User: The target is toxin HicA from Bacillota.

Target sequence: MSNRPRAYNIREFKEILKKNGYVFVRKGKGDHSIYSNGKTTIAIAKHMNKMIALRLIKENNLKTD

Starting antibody Fv, numbered sequentially along each chain: VH: EVQLVQSGAEVKKPGESLKISCKGSGYTLTNYIFAWVRQMPGKGLEWMGMIADLHSFRRYSPSFQGQVTISADKSITTAYLQWSSLKASDTAMYYCARRELVGDDSPLYWGQGTLVTVSS VL: DIVMTQTPLSSPVTLGQPASISCRSSQSVESDDGDYMLSWLQQRPGQPPRLLIYKASNRFSGVPDRFSGSGAGTDFTLKISRVEAEDVGVYYCMQNLAMQLTFGGGTKVEIK

Here is the predicted structure of the unmutated complex.
Amino acid sequence: MSNRPRAYNIREFKEILKKNGYVFVRKGKGDHSIYSNGKTTIAIAKHMNKMIALRLIKENNLKTD
Amino acid sequence: EVQLVQSGAEVKKPGESLKISCKGSGYTLTNYIFAWVRQMPGKGLEWMGMIADLHSFRRYSPSFQGQVTISADKSITTAYLQWSSLKASDTAMYYCARRELVGDDSPLYWGQGTLVTVSS
Amino acid sequence: DIVMTQTPLSSPVTLGQPASISCRSSQSVESDDGDYMLSWLQQRPGQPPRLLIYKASNRFSGVPDRFSGSGAGTDFTLKISRVEAEDVGVYYCMQNLAMQLTFGGGTKVEIK
């Protein structure tokens, strides 16, 4: 059984952030939005693509299920 | 239905400590931000700070940094506002307010307020 | 910090006449979803604040349709089409784009 590569749009990625305790903090430079869980911060761009989402998930050990 | 119930009114003397509470109810909101808002007699609304209960993430207004401590007990869905040494100028109404952390931005829900009176 | 500047300070109104309250933010309150994160609160005498309008123009449940919100960018307006006695109180705009909430200074609506 093959799975298609998972592509997260920005709305889906925001739900992942919620599951991992992140809250919107402020707008950042260059149309970025800044999220934090109190220990680390994640900046996301309005035009986030699949590769960026997957990198952020891996780099920040975000739970997706 | 979301409800925020705050602890009762307090009458205190300068120099005394105090911890007031804001308890949330409602099963549908599990990840939220609790904010504390001061209203001095006859004045407007002032944001004091917040806590995001999931990670005890908190921020304070510069005017209140070092003046109060905001904390939460996730197991009973309760946020706290605490003074180590009250001043007469702390006499005010204190409101808590709550909203969801991320996603669809829900309306902000308000507690009934806790009146704190500090006088000799 | 996002500063909210509210005018007028006081709005004495004849019963049944309209009232209009302005709020300006020091920077955009637009979320990355395109919503304006601007709310209007009503505080009746002796009561806690209550939500009237959220996301600039959405009436909260149970709010009469004589209340309307409008605006975009940094300029927002609350209108009461026909003021009733129960509308006496102080009205605040508030931004909730950032986790730090900031409030306008308030507008007292009273019957003259």

All structures and outcomes here are computed predictions, with nothing measured in a lab.

What does light-chain S31D do?

Expert: The modelled interaction gets stronger. In CDR-L1, Ser31 only grazes target Lys27, whereas Asp31 rests against target Phe24. The whole pose shifts too: heavy-chain Asn31 and Val102 reach target Lys19, while heavy-chain Ile33 and Phe57 leave target Val23. The benefit may therefore owe as much to repositioning as to the new side chain. This mutant becomes the incumbent, the design on which further changes are made.

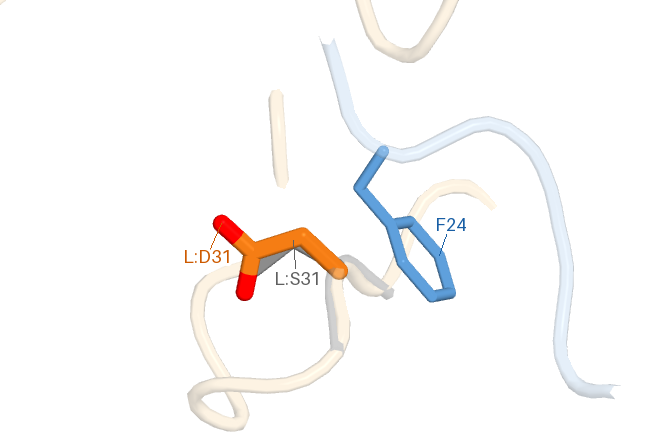
Light-chain S31D near target Phe24, with the old binder laid onto the new pose, the old side chain gray, the new one orange and the target blue. Each close-up shows one of several predicted models, with close polar atoms joined by dashes; the text follows the consensus of the predictions, so the two can differ.

User: What about heavy-chain H55N/E100D with light-chain M99V?

Expert: The modelled interaction stays about the same. In CDR-H2, His55 hydrogen-bonds to target Asn37 and the backbone of Asn20, while Asn55 bonds to the backbones of Gly21 and Asn37. Neither acid at heavy-chain position 100 has a steady partner. In CDR-L3, Val99 keeps methionine's contact with target Val23 but loses Asn37 and Gly38. The changes could be individually neutral or cancel out, and none is kept.

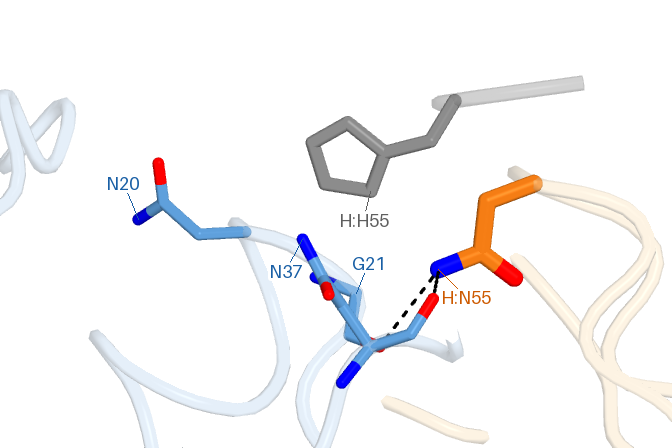
Heavy-chain H55N with target Asn20, Gly21 and Asn37.

User: And heavy-chain A52L/H55N with light-chain D33I?

Expert: This gives a stronger modelled interaction and a new incumbent. Heavy-chain Leu52 reaches target Gly21, where alanine had no steady contact, and Asn55 again bonds to the backbones of target Gly21 and Asn37. Light-chain position 33 trades a salt bridge with target Lys14 for packing against Arg11, whose long side chain offers some nonpolar surface. The pose shifts, bringing heavy-chain Phe57 onto target Val23, Val25 and Ser36. Better packing is a plausible reason, but no single change can take the credit.

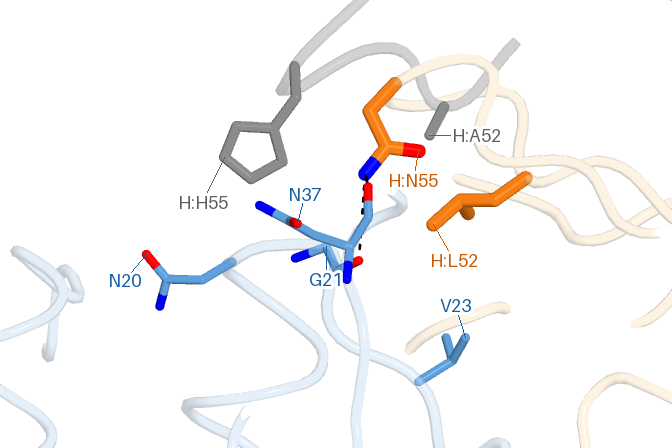
Heavy-chain A52L/H55N with target Asn20, Gly21, Val23 and Asn37.

User: What happens with light-chain M99V alone?

Expert: The modelled interaction strengthens, so Val99 joins the incumbent. Like methionine, it lies against target Val23 and shares a backbone-to-backbone hydrogen bond with Phe24, so the local contacts do not explain the gain. Elsewhere, heavy-chain Asp104 gains a salt bridge with target Arg11, while heavy-chain Asp105 loses one with target Lys18. The earlier combination containing M99V brings no gain, which suggests that its effect depends on the other residues present.

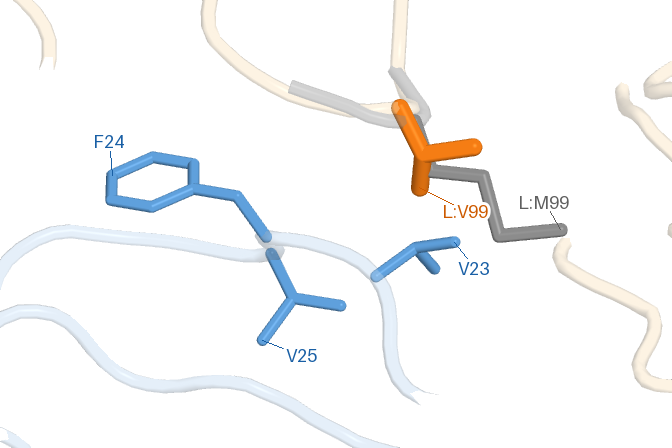
Light-chain M99V with target Val23, Phe24 and Val25.

User: How does light-chain Q27W fare?

Expert: It leaves the modelled interaction essentially unchanged. Gln27 in CDR-L1 only brushes target Lys27, and tryptophan finds no steady contact. A large aromatic ring apparently adds little with nothing to rest against. The incumbent stays.

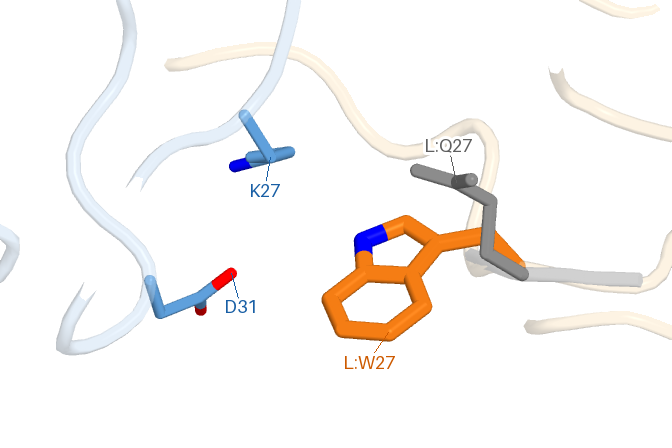
Light-chain Q27W with target Lys27 and Asp31.

User: And heavy-chain D104A?

Expert: The modelled interaction holds level, and the change is not kept. Asp104 in CDR-H3 packs against target Arg11 and forms a salt bridge with it, but also sits near the like charge of target Glu15. Alanine merely skims Glu15. Losing an attraction and a repulsion together may leave little net effect.

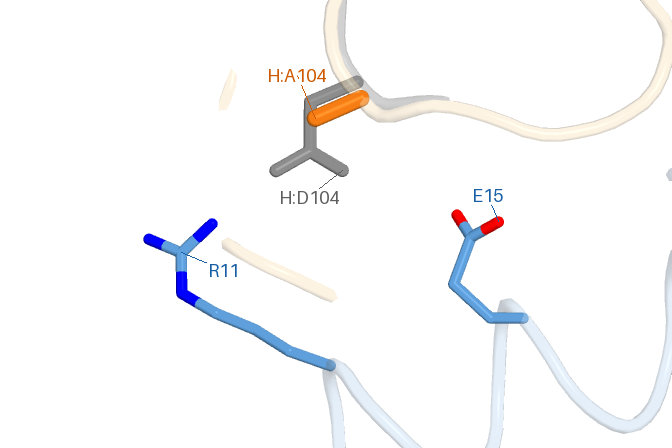
Heavy-chain D104A with target Arg11 and Glu15.

User: What does light-chain D32L do?

Expert: There is no appreciable change in the modelled interaction. Asp32 touches target Ile10 and hydrogen-bonds to Ser33 and Tyr35. Leucine cannot make those side-chain bonds, but settles against target Tyr35 and Ile44. Nonpolar packing seems to compensate for the lost polar contacts, and the incumbent retains aspartate.

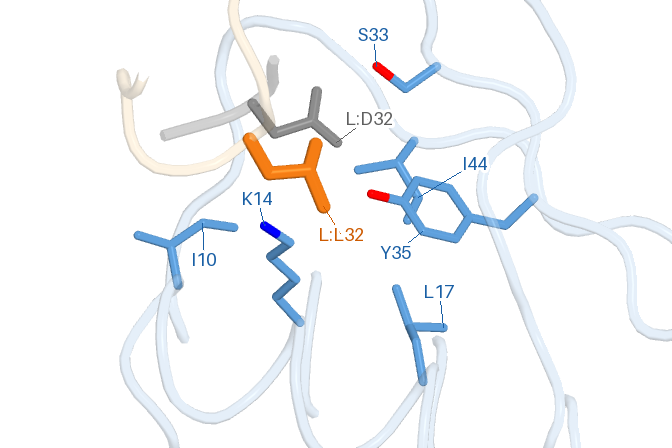
Light-chain D32L with target Ile10, Ser33, Tyr35 and Ile44.

User: What about heavy-chain G103S?

Expert: The modelled interaction gets weaker. Gly103 in CDR-H3 makes backbone hydrogen bonds to target Glu15 and Lys18, while serine loses both and hardly reaches Lys18. Heavy-chain Phe57 and Arg59 also come off target Val25. Glycine permits backbone shapes and close approaches that other residues resist, so even a small side chain may disturb this loop. Gly103 stays.

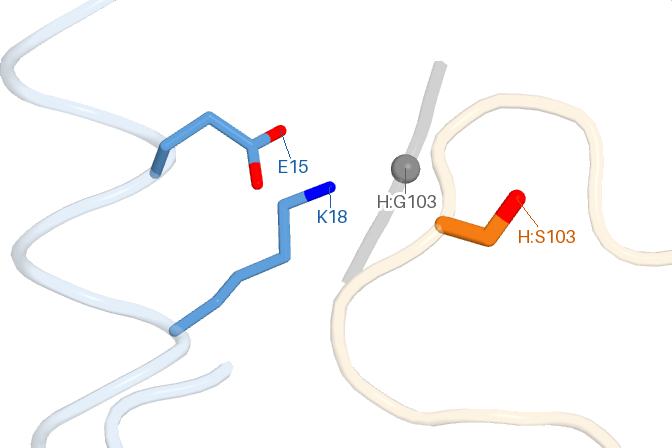
Heavy-chain G103S with target Glu15 and Lys18.

User: And heavy-chain L101R?

Expert: This mutant has a far weaker modelled interaction and is dropped. Leu101 lies against target Lys18, whereas arginine has no steady target contact. Heavy-chain packing on target Val25 and Arg11 is lost too. Leucine probably suits the hydrocarbon stretch of the lysine, while arginine would bring a positive charge toward an already positive patch.

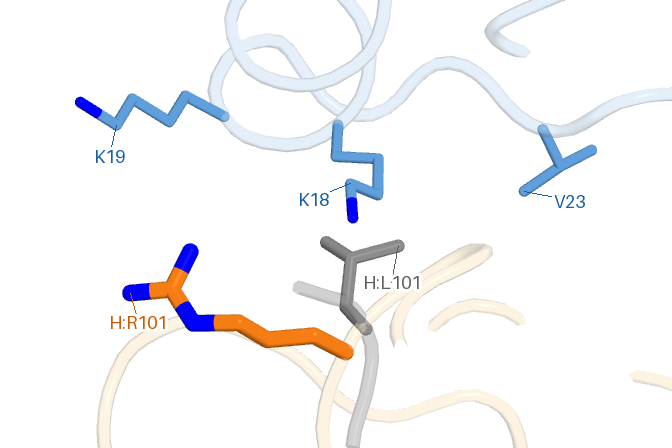
Heavy-chain L101R with target Lys18, Lys19 and Val23.

User: What comes of heavy-chain G103Y/D104N with light-chain D32R?

Expert: The modelled interaction weakens sharply, and the incumbent stands. No reliable pose emerges, so the new contacts cannot be described. The replaced residues supply the backbone bonds to target Glu15 and Lys18, the salt bridge to Arg11, and the hydrogen bonds to Ser33 and Tyr35. Bulk in place of glycine could hurt, consistent with G103S, as could a more positive binder facing a basic surface, but their shares cannot be separated.

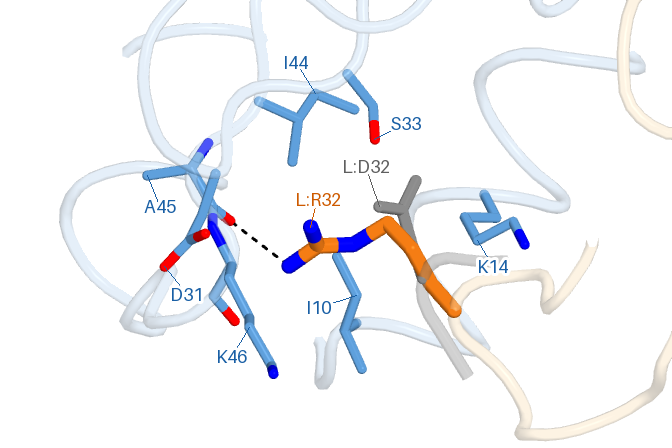
Light-chain D32R with target residues including Ile10, Lys14, Ser33 and Lys46.

User: How about light-chain A98I?

Expert: The modelled interaction is about as strong as before. Ala98 in CDR-L3 contacts target Phe24, and isoleucine extends that to Val25. Meanwhile, heavy-chain Asn55 loses its bond to the backbone of target Asn37, among other rearrangements. The larger side chain appears to fit, with gains offset by losses, and it is not carried forward.

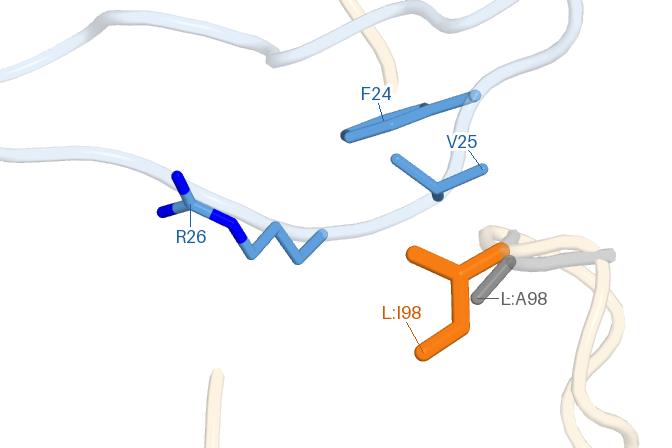
Light-chain A98I with target Phe24, Val25 and Arg26.

User: What about heavy-chain F57Y/L101G with light-chain D31Q?

Expert: A much weaker modelled interaction results. Heavy-chain Tyr57 keeps phenylalanine's contacts except target Val25, and Gly101 gives up leucine's packing against target Lys18. Light-chain Asp31, which in the incumbent forms a salt bridge with target Lys14, becomes a neutral glutamine that only grazes Lys14 and Lys18. Losing Leu101 is a reasonable suspect given L101R, though any of the three could contribute. None is kept.

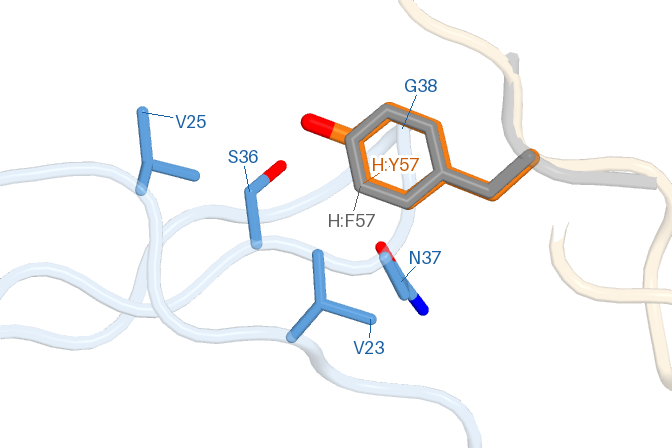
Heavy-chain F57Y with target Val23, Val25, Ser36, Asn37 and Gly38.

User: What does heavy-chain L54S do?

Expert: It weakens the modelled interaction, so leucine stays. Leu54 in CDR-H2 makes only glancing contact with the target from Lys18 to Gly21, and serine makes no steady contact. Its neighbours lose ground too: heavy-chain Asn55 no longer bonds to the backbone of target Gly21, and Phe57 leaves target Val25. Leucine may help seat the loop despite touching little itself.

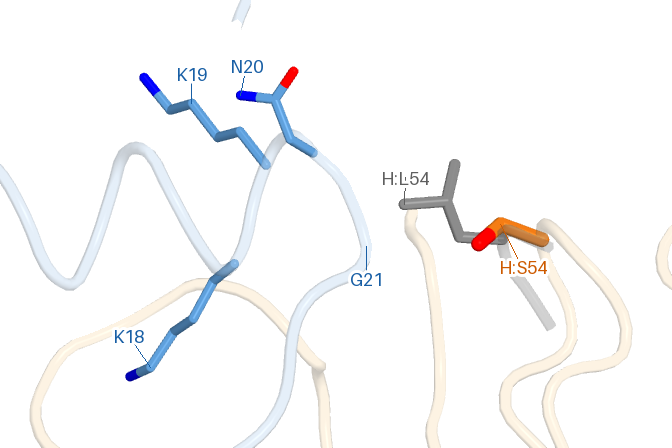
Heavy-chain L54S with target Lys18, Lys19, Asn20 and Gly21.

User: And heavy-chain V102N with light-chain L97V/A98I?

Expert: The modelled interaction comes out weaker, and the mutant is set aside. Heavy-chain Asn102, like valine, only brushes target Glu15, Lys18 and Lys19, but the adjacent Gly103 loses its backbone bonds. Light-chain Val97 gives up leucine's packing against target Phe24, while Ile98 spans target Phe24, Val25 and Arg26. Since A98I alone is neutral, suspicion falls on the other two changes or on the combination.

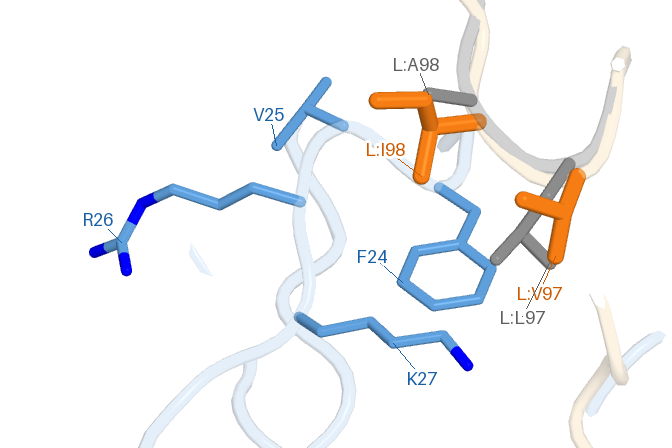
Light-chain L97V/A98I with target Phe24, Val25, Arg26 and Lys27.

User: How does light-chain D31E fare?

Expert: Glutamate makes the modelled interaction weaker. Asp31 forms a salt bridge with target Lys14, whereas Glu31 pairs with Lys18 and makes a backbone hydrogen bond to Lys14. Light-chain Asp32 takes over the Lys14 bridge but leaves target Ile10, and heavy-chain Gly103 loses its bond to target Lys18. With the charge unchanged, the extra length probably rearranges this network unfavorably. Aspartate remains.

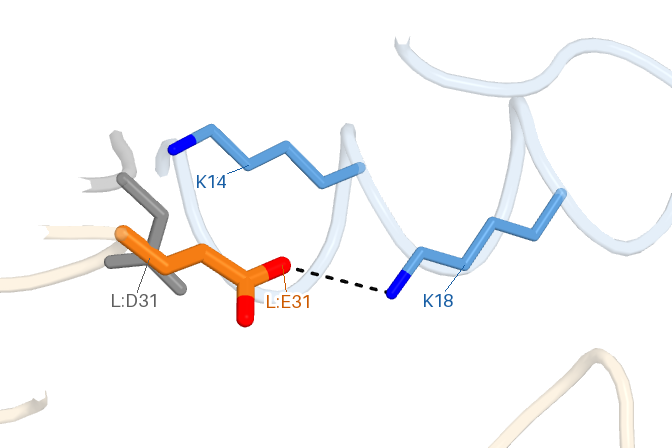
Light-chain D31E with target Lys14 and Lys18.

User: What about heavy-chain L52V?

Expert: The modelled interaction scarcely moves, and the incumbent keeps leucine. Valine loses the packing against target Gly21 and just skims Val23, while heavy-chain Val102 gains contact with target Lys18. That particular Gly21 contact therefore seems dispensable.

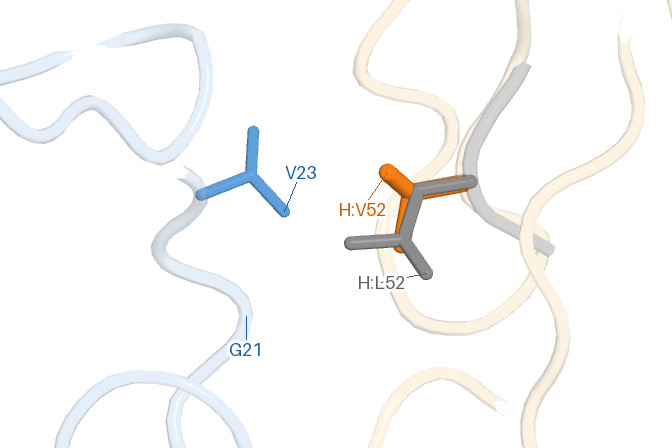
Heavy-chain L52V with target Gly21 and Val23.

User: Which design is best overall?

Expert: The incumbent with heavy-chain A52L/H55N and light-chain S31D/D33I/M99V. Its modelled interaction is far stronger than the starting design's, and its interface is predicted with confidence.

Final sequence: VH: EVQLVQSGAEVKKPGESLKISCKGSGYTLTNYIFAWVRQMPGKGLEWMGMILDLNSFRRYSPSFQGQVTISADKSITTAYLQWSSLKASDTAMYYCARRELVGDDSPLYWGQGTLVTVSS VL: DIVMTQTPLSSPVTLGQPASISCRSSQSVEDDIGDYMLSWLQQRPGQPPRLLIYKASNRFSGVPDRFSGSGAGTDFTLKISRVEAEDVGVYYCMQNLAVQLTFGGGTKVEIK

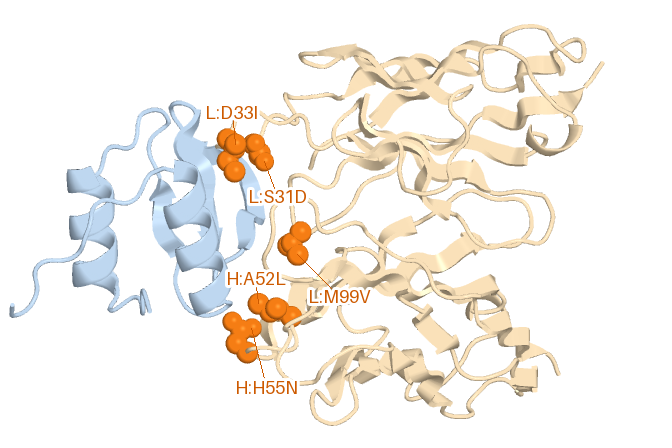
The whole final complex, with the target pale blue, the binder pale orange and the side chains that differ from the start as orange spheres.

User: What does this target want from a binder?

Expert: The predictions favor a binder that covers both the target's charged helix and the strands beside it. Against the helix, they favor a short acid, aspartate, at light-chain position 31 for target Lys14, leucine at heavy-chain position 101 against target Lys18, and glycine at heavy-chain position 103 for backbone bonds to target Glu15 and Lys18.

Over target Val23, Phe24 and Val25, they favor nonpolar side chains: heavy-chain Phe57 and light-chain Leu97 and Val99, though only Val99 is tested alone. Heavy-chain Leu54 appears to support the loop from which Asn55 bonds to the target backbone. Heavy-chain Leu52 and Asn55 and light-chain Ile33 help as a group, with their individual worth unresolved.

There is some latitude at heavy-chain positions 52 and 104 and light-chain positions 27, 32 and 98. The predictions argue against a positive charge at heavy-chain 101, a side chain at heavy-chain 103, a small polar residue at heavy-chain 54, and a longer side chain at light-chain 31, even one that keeps the charge.